The target was small ribosomal subunit protein bS16, a component of the bacterial ribosome, from an unclassified member of Candidatus Omnitrophota; the sequence used may represent a single domain.

Target sequence: MAAVIRLKRLGTKKKPHQRIIVIDSHKGRDMKAIEELGFYDPTKTPAFGNLKKERILHWIKMGAKPSPAVANIFRKSGII

The site comprised a strand and loop region carrying target Arg6, Leu7, Arg9 and Gln18, a stretch from Tyr40 to Ala47, and a helix bearing Pro68, Ala69, Asn72, Ile73 and Lys76. The starting design, a 75-residue minibinder, faced it mainly through its fourth helix.

Starting design: SPEEEAEVERIVEEAIRDLGPDQLQAIRDAGIDLDEVQRLAVRSARRVVRSGRDLADAEDMAMLILFEIVQRARQ

Predicted starting complex, target first:
Amino acid sequence: MAAVIRLKRLGTKKKPHQRIIVIDSHKGRDMKAIEELGFYDPTKTPAFGNLKKERILHWIKMGAKPSPAVANIFRKSGII
Amino acid sequence: SPEEEAEVERIVEEAIRDLGPDQLQAIRDAGIDLDEVQRLAVRSARRVVRSGRDLADAEDMAMLILFEIVQRARQ
């Protein structure tokens, strides 16, 4: 399984925010997230919330590839 | 590809429009030029495409930049 970690935009009329999710890169872009690892909300301080550090490190050890934006988030939050 | 780079521009325009009135007001109140915000987000997302990544990765980068600008404007 080739897993990636990316942002998923909530495309409703609600306040804009994004979830950090793990998905299988081979199953197409509309597949359900394998796991949710946190959220990013620019109206909060800190903007990164509910970051599941142990789960994030587990997926990275298993070879999951964070997108450039997710990698930046993880660096700023001290996880990687 | 030139087609992907043009699509990035539309993606960023829609993302800025979708920030909503509270976030747009925060950017204006901070004196931040929305045209410059658009140019920065487009340039950064195009760099992601030029590095061989897909439009989804580019959109992630554009959204992160926009959200960081909103966060700074609201300080």
């Amino acid at each position: 399984m080739a897993a990636v970690i990316r942002l998923k935009r909530l495309g409703t009329k609600k306040k804009p925010h994004q979830r950090i999710i793990v998905i299988d890169s081979h199953k197409g872009r509309d597949m359900k997230a394998i796991e949710e690892l946190g959220f990013y909300d620019p109206t909060k301080t800190p903007a990164f919330g509910n970051l599941k550090k142990e789960r994030i490190l587990h997926w990275i050890k298993m070879g999951a590839k964070p997108s450039p934006a997710v990698a930046n988030i993880f660096r700023k939050s001290g996880i990687i | 590809s030139p087609e992907e780079e043009a699509e990035v521009e539309r993606i960023v325009e829609e993302a800025i429009r979708d920030l909503g009135p509270d976030q747009l007001q925060a950017i204006r109140d901070a004196g931040i030029d929305l045209d410059e915000v658009q140019r920065l987000a487009v340039r950064s997302a195009r760099r992601v495409v030029r590095s061989g990544r897909d439009l989804a990765d580019a959109e992630d980068m554009a959204m992160l930049i926009l959200f960081e600008i909103v966060q700074r404007a609201r300080q």

All structures and binding outcomes were computational estimates, and none was measured. Each variant was made from, and compared with, the incumbent, the best design up to that point. Residues belong to the binder unless marked as the target's.

## Variant 1

Asp18Asn/Val48Ala/Leu64Ile was inferior to the starting design by the score and could not be placed reliably on the target. Asp18, in the first helix, had formed a salt bridge with target Arg9, Val48 had grazed target Pro68, and Leu64 had rested on target Ala69 and Ile73. Branching near the backbone may have spoiled the fit at position 64, but that change was not isolated.

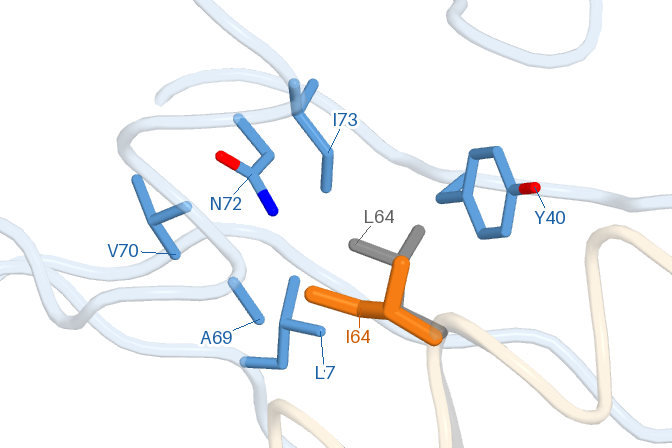
Leu64Ile laid onto the earlier pose near target Ala69 and Ile73, with the old side chain gray, the new one orange and target residues blue. The close-ups each come from a single predicted structure, whose polar contacts are dashed; only those that persist from model to model count as bonds in the text.

## Variant 2

Glu68Arg gave a predicted gain and became the incumbent. This fourth-helix position exchanged a salt bridge with target Lys76 for a hydrogen bond to target Asn72, despite bringing like charges together. Met61 gained contact with target Ala69 and Leu64 with target Asn72, while Gln71 lost its bond to the target Lys44 backbone. Closer seating against the target helix may have outweighed the lost charge pair.

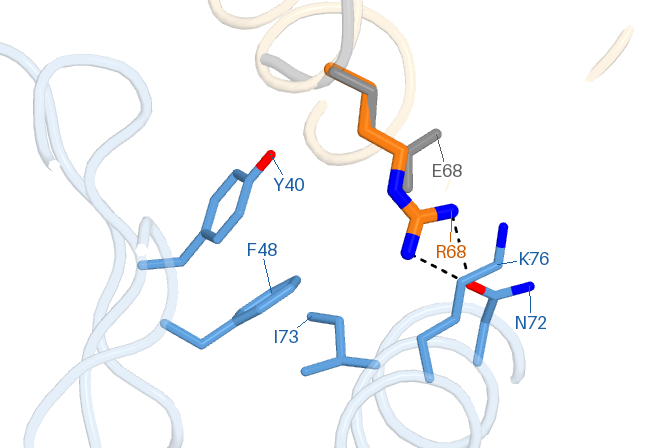
Glu68Arg beside target Asn72 and Lys76.

## Variant 3

Glu59Gln/Leu64Gln produced a large predicted loss, with no dependable binding mode. Glu59 had lacked a stable partner, whereas Leu64 had lain against target Ala69, Asn72 and Ile73. A polar amide on that largely nonpolar patch was the likelier cause.

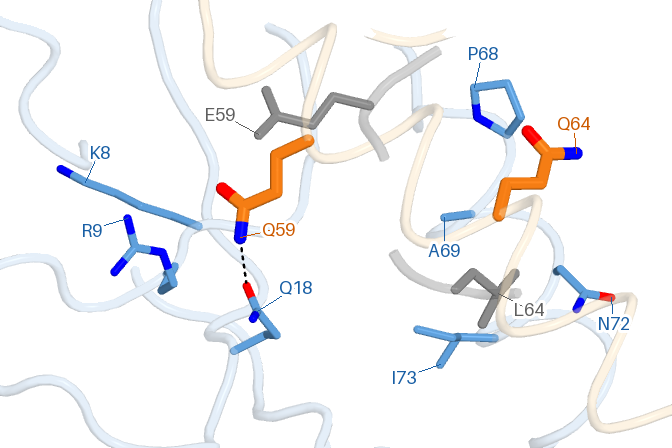
Leu64Gln and Glu59Gln, with target Arg9, Ala69, Asn72 and Ile73.

## Variant 4

Glu59Pro/Arg74Glu was far inferior by the score, and its placement was uncertain. Arg74 had leaned on target Thr43. Proline, lacking a backbone amide hydrogen, may have distorted the fourth helix, although the charge reversal could also have contributed.

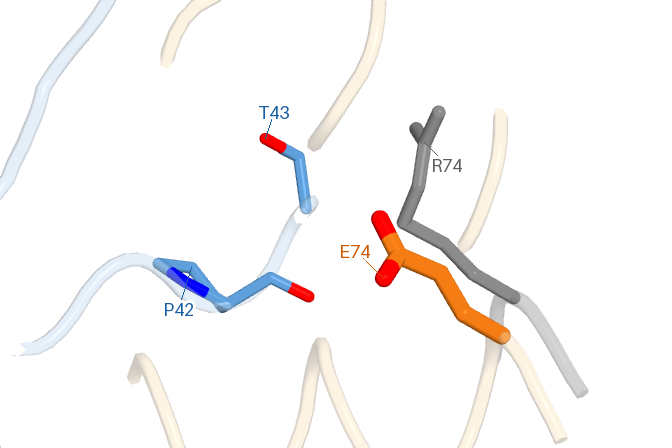
Arg74Glu laid onto the earlier pose near target Pro42 and Thr43.

## Variant 5

With Arg68Asn/Gln71Ala, the model predicted a loss. Asn68 bonded to target Tyr40 instead of Asn72, while Ala71 gave up glutamine's hydrogen bond to that tyrosine and rested on target Pro42. Met61, Met63 and Phe67 each shed a contact, suggesting that the shorter side chains held the helix less snugly.

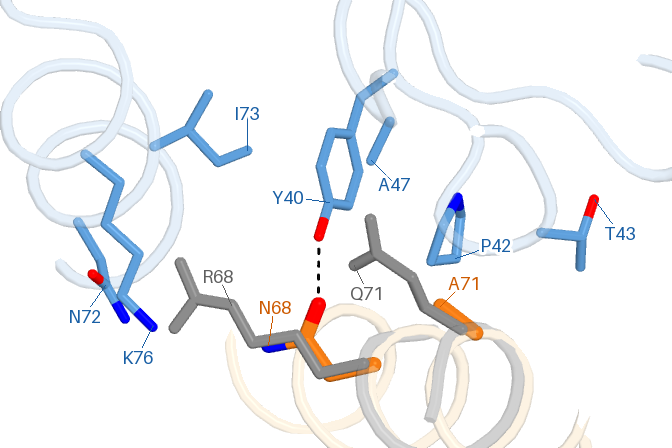
Arg68Asn and Gln71Ala, with target Tyr40, Pro42 and Asn72.

## Variant 6

Asp18Asn/Gln71Arg/Arg74Ile proved superior by the score and was carried forward. In place of glutamine's bond to target Tyr40, Arg71 lay along target Pro42 and Ala47 and hydrogen-bonded to the target Lys44 backbone. Its length and polar tip plausibly suited this loop, though the credit could not be assigned. Asn18 lost the salt bridge to target Arg9, which was evidently dispensable here, and Ile74 only brushed target Pro42.

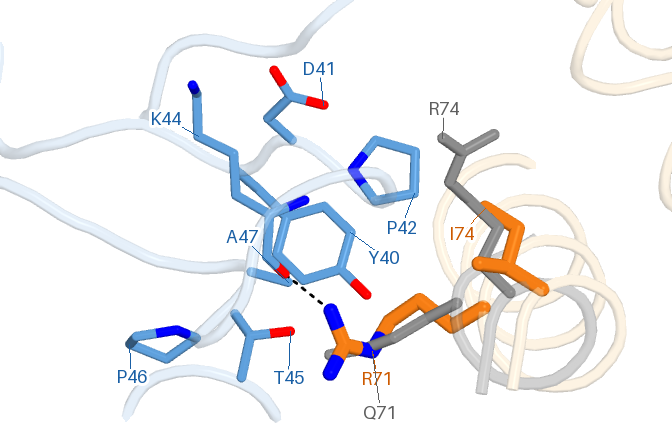
Gln71Arg and Arg74Ile beside target Pro42, Lys44 and Ala47.

## Variant 7

A large predicted loss followed Arg17Gln/Met61Phe/Met63His. Position 17 had no stable partner before or after. Phe61 kept methionine's contacts with target Pro68 and Ala69, and His63 turned a glancing contact with target Gln18 into a hydrogen bond. Arg53 lost a bond to the target Pro66 backbone and Ala56 left target Arg6, but the contacts did not explain so large a decline.

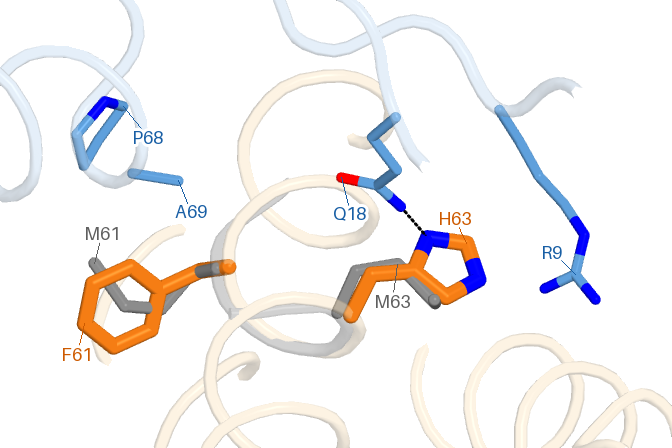
Met61Phe and Met63His, with target Gln18, Pro68 and Ala69.

## Variant 8

Glu14Arg/Gln23Glu/Phe67Ala yielded a predicted gain and replaced the incumbent. Glu23, in the second helix, stayed against target Pro16 and added a salt bridge with target Arg9. Phe67 had covered target Gln18, Tyr40 and Pro42; Ala67 retained only the tyrosine, bonding to it through its own backbone. Met63 reached target Leu7, while position 14 still made no lasting contact. The charge pair, reduced bulk or both may have helped.

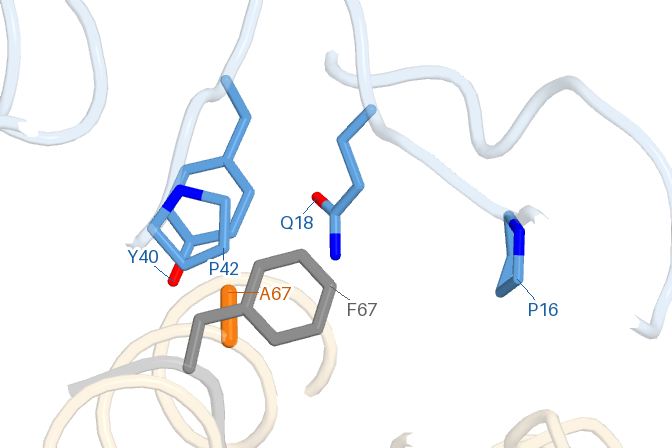
Phe67Ala, with target Gln18, Tyr40 and Pro42.

## Variant 9

Arg17Phe/Arg53Leu/Asp57Ala was markedly inferior by the score, and no reliable complex emerged. The Arg17 backbone had bonded to target Lys13, and Arg53, in a loop, had rested on target Pro68. Asp57 had paired with target Arg6 while touching target Ser67 and Pro68. Removing an acid from this basic surface was one plausible cause.

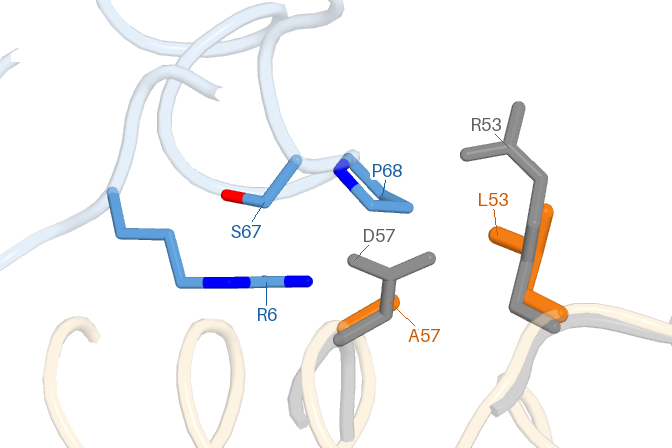
Asp57Ala and Arg53Leu laid onto the earlier pose near target Arg6, Ser67 and Pro68.

## Variant 10

Met61Glu alone caused a large predicted loss and left the binding mode unresolved. Methionine had covered target Pro68 and Ala69, whose nonpolar side chains could offer a carboxylate little compensation for shedding water.

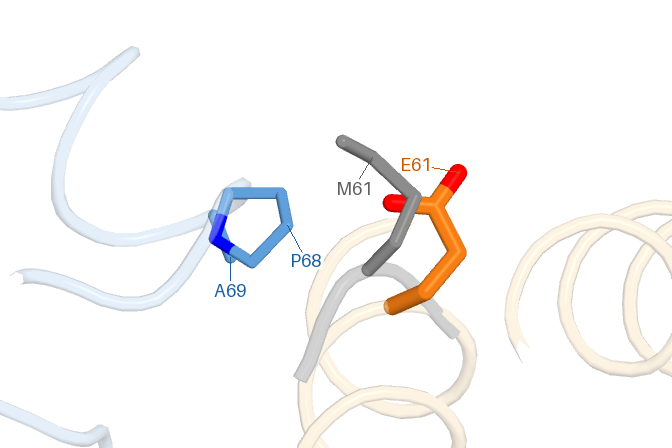
Met61Glu beside target Pro68 and Ala69.

## Variant 11

Arg17His/Asp60Asn/Arg68Phe was far inferior by the score and bound in a different modelled orientation. Asp60 had touched target Arg6 and hydrogen-bonded to target Ser67 and the target Leu7 backbone; Asn60 held no stable contact. Phe68 lost arginine's bond to target Asn72, and His17 left target Lys13 to skim target Arg6. Losing these polar anchors together may have released the helix.

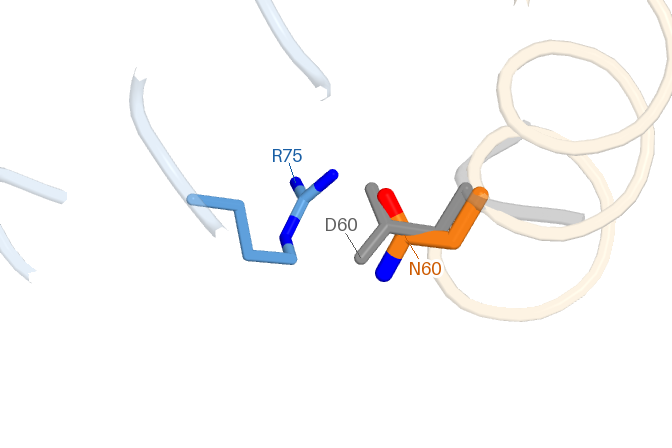
Asp60Asn, with the old binder laid onto the new pose, near target Arg75.

## Variant 12

Val48Leu/Asp54Ser brought a predicted gain, and both changes were kept. Leu48, in the third helix, settled against target Pro68, which valine had only grazed, probably owing to its longer reach. Ser54 gave up a marginal loop contact with target Arg6, but Ala56 now met that arginine and Glu59 formed a salt bridge with it. The Met63 backbone also bonded to target Gln18. Neither change was tested alone.

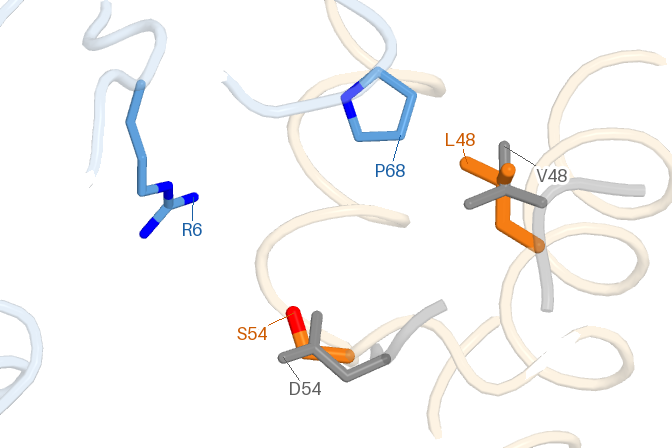
Val48Leu and Asp54Ser, with target Arg6 and Pro68.

## Variant 13

For Pro21Asp/Met63Lys/Ala67Leu, the predicted loss was large. Met63 had spanned target Leu7, Lys8, Arg9 and Gln18, whereas Lys63 placed a positive charge near target Arg6, a likely source of repulsion. Leu67 added target Gln18 to alanine's contacts, and position 21 remained at the fringe of target Lys13. Glu23 lost both its salt bridge and its contact with target Pro16.

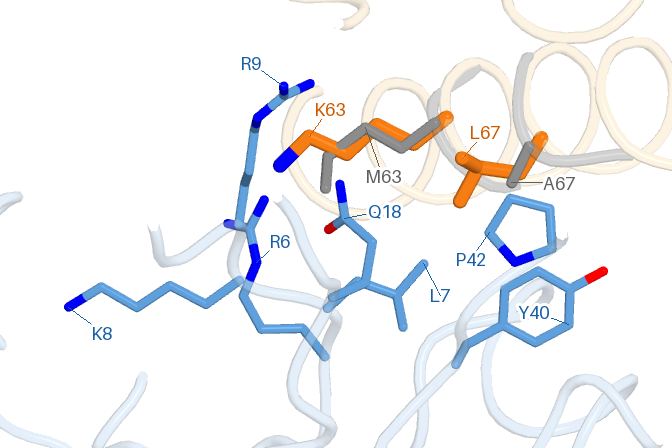
Met63Lys and Ala67Leu, with target Arg6, Gln18, Tyr40 and Pro42.

## Variant 14

Leu64Ser was far inferior by the score, with no credible docking. Leucine had filled the space among target Tyr40, Ala69, Asn72 and Ile73, which a small polar side chain presumably could not do. Together with the isoleucine and glutamine variants, this suggested that both shape and hydrophobicity mattered.

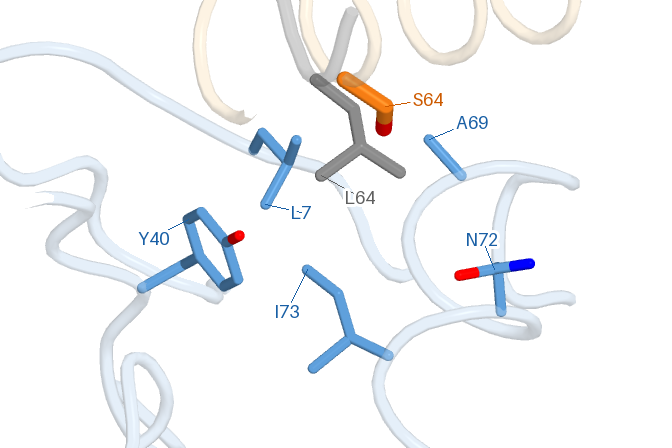
Leu64Ser laid onto the earlier pose among target Tyr40, Ala69, Asn72 and Ile73.

## Variant 15

Ala56Leu/Arg68Lys/Arg71Glu led to a large predicted loss. Leu56 only skimmed target Arg6, to which the Ala56 backbone had bonded. Lys68 preserved the bond to target Asn72 but lay near the like charge of target Lys76. Glu71 bonded to target Tyr40, forfeiting arginine's bonds to the target Pro42 and Lys44 backbone, probably because a carboxylate cannot donate hydrogen bonds to carbonyls. Met63 also lost most of its packing.

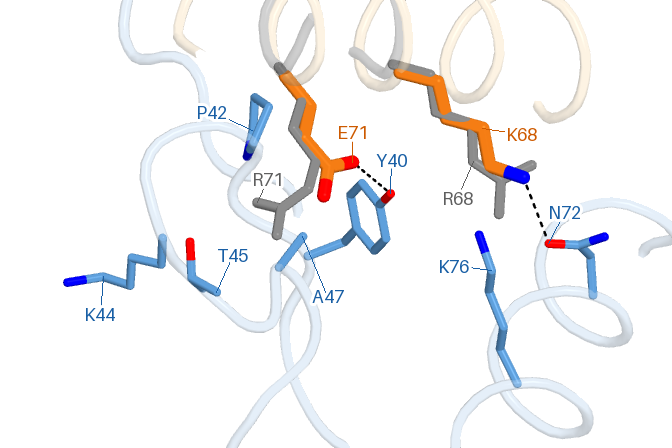
Arg71Glu and Arg68Lys, with target Tyr40, Pro42, Lys44, Asn72 and Lys76.

## Variant 16

Arg53Gly/Asp60Glu/Met63Glu was greatly inferior by the score and could not be positioned with confidence. Glycine removed the side chain that had rested on target Pro68, and Glu63 put a charge where methionine had packed beside target Leu7. Glu60 retained the negative charge but may have been too long to reproduce aspartate's bonds to target Arg6, Leu7 and Ser67. These effects could not be separated.

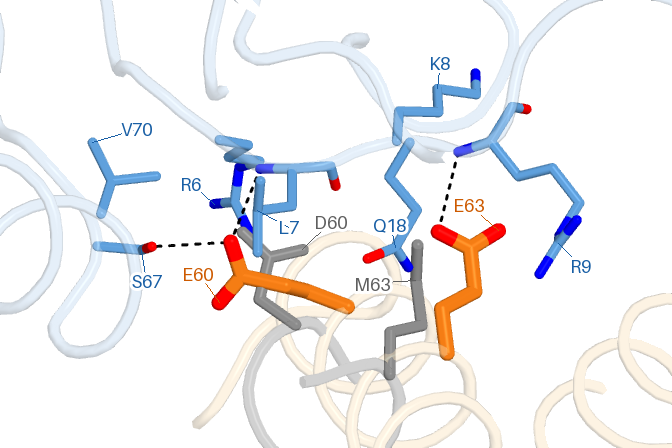
Asp60Glu and Met63Glu, with target Arg6, Leu7, Gln18 and Ser67.

## Final design and target preferences

Variant 12, which accumulated the changes of variants 2, 6 and 8, was the best overall. It was far superior to the starting design by the score, and its interface was predicted with confidence.

Final design: SPEEEAEVERIVERAIRNLGPDELQAIRDAGIDLDEVQRLAVRSARRLVRSGRSLADAEDMAMLILARIVRRAIQ

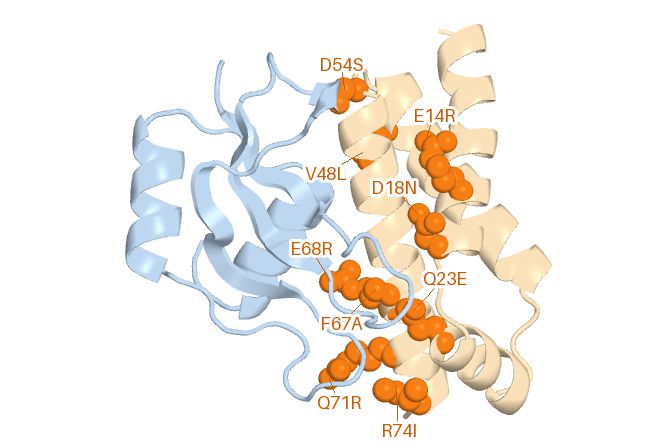
The final complex, with the target pale blue, the binder pale orange and side chains differing from the start as orange spheres.

The predictions favored a nonpolar center on the binder's fourth helix, with Leu64 among target Tyr40, Ala69, Asn72 and Ile73, and Met61 on target Pro68 and Ala69. Single changes supported these positions most directly, along with Arg68, which bonded to target Asn72 and was preferred over glutamate.

Evidence from combined changes favored a short acid at position 60 beside target Arg6, Leu7 and Ser67, flexible, uncharged Met63 along target Leu7 to Arg9, and Arg71 reaching the backbone of the target Pro42 to Lys44 loop. Glu23 near target Arg9, Leu48 on target Pro68 and a small residue at position 67 also accompanied predicted gains.

The predictions disfavored charge at positions 61 and 63, small or polar side chains at 64, proline within the fourth helix, and replacement of Asp57 or Asp60 near target Arg6.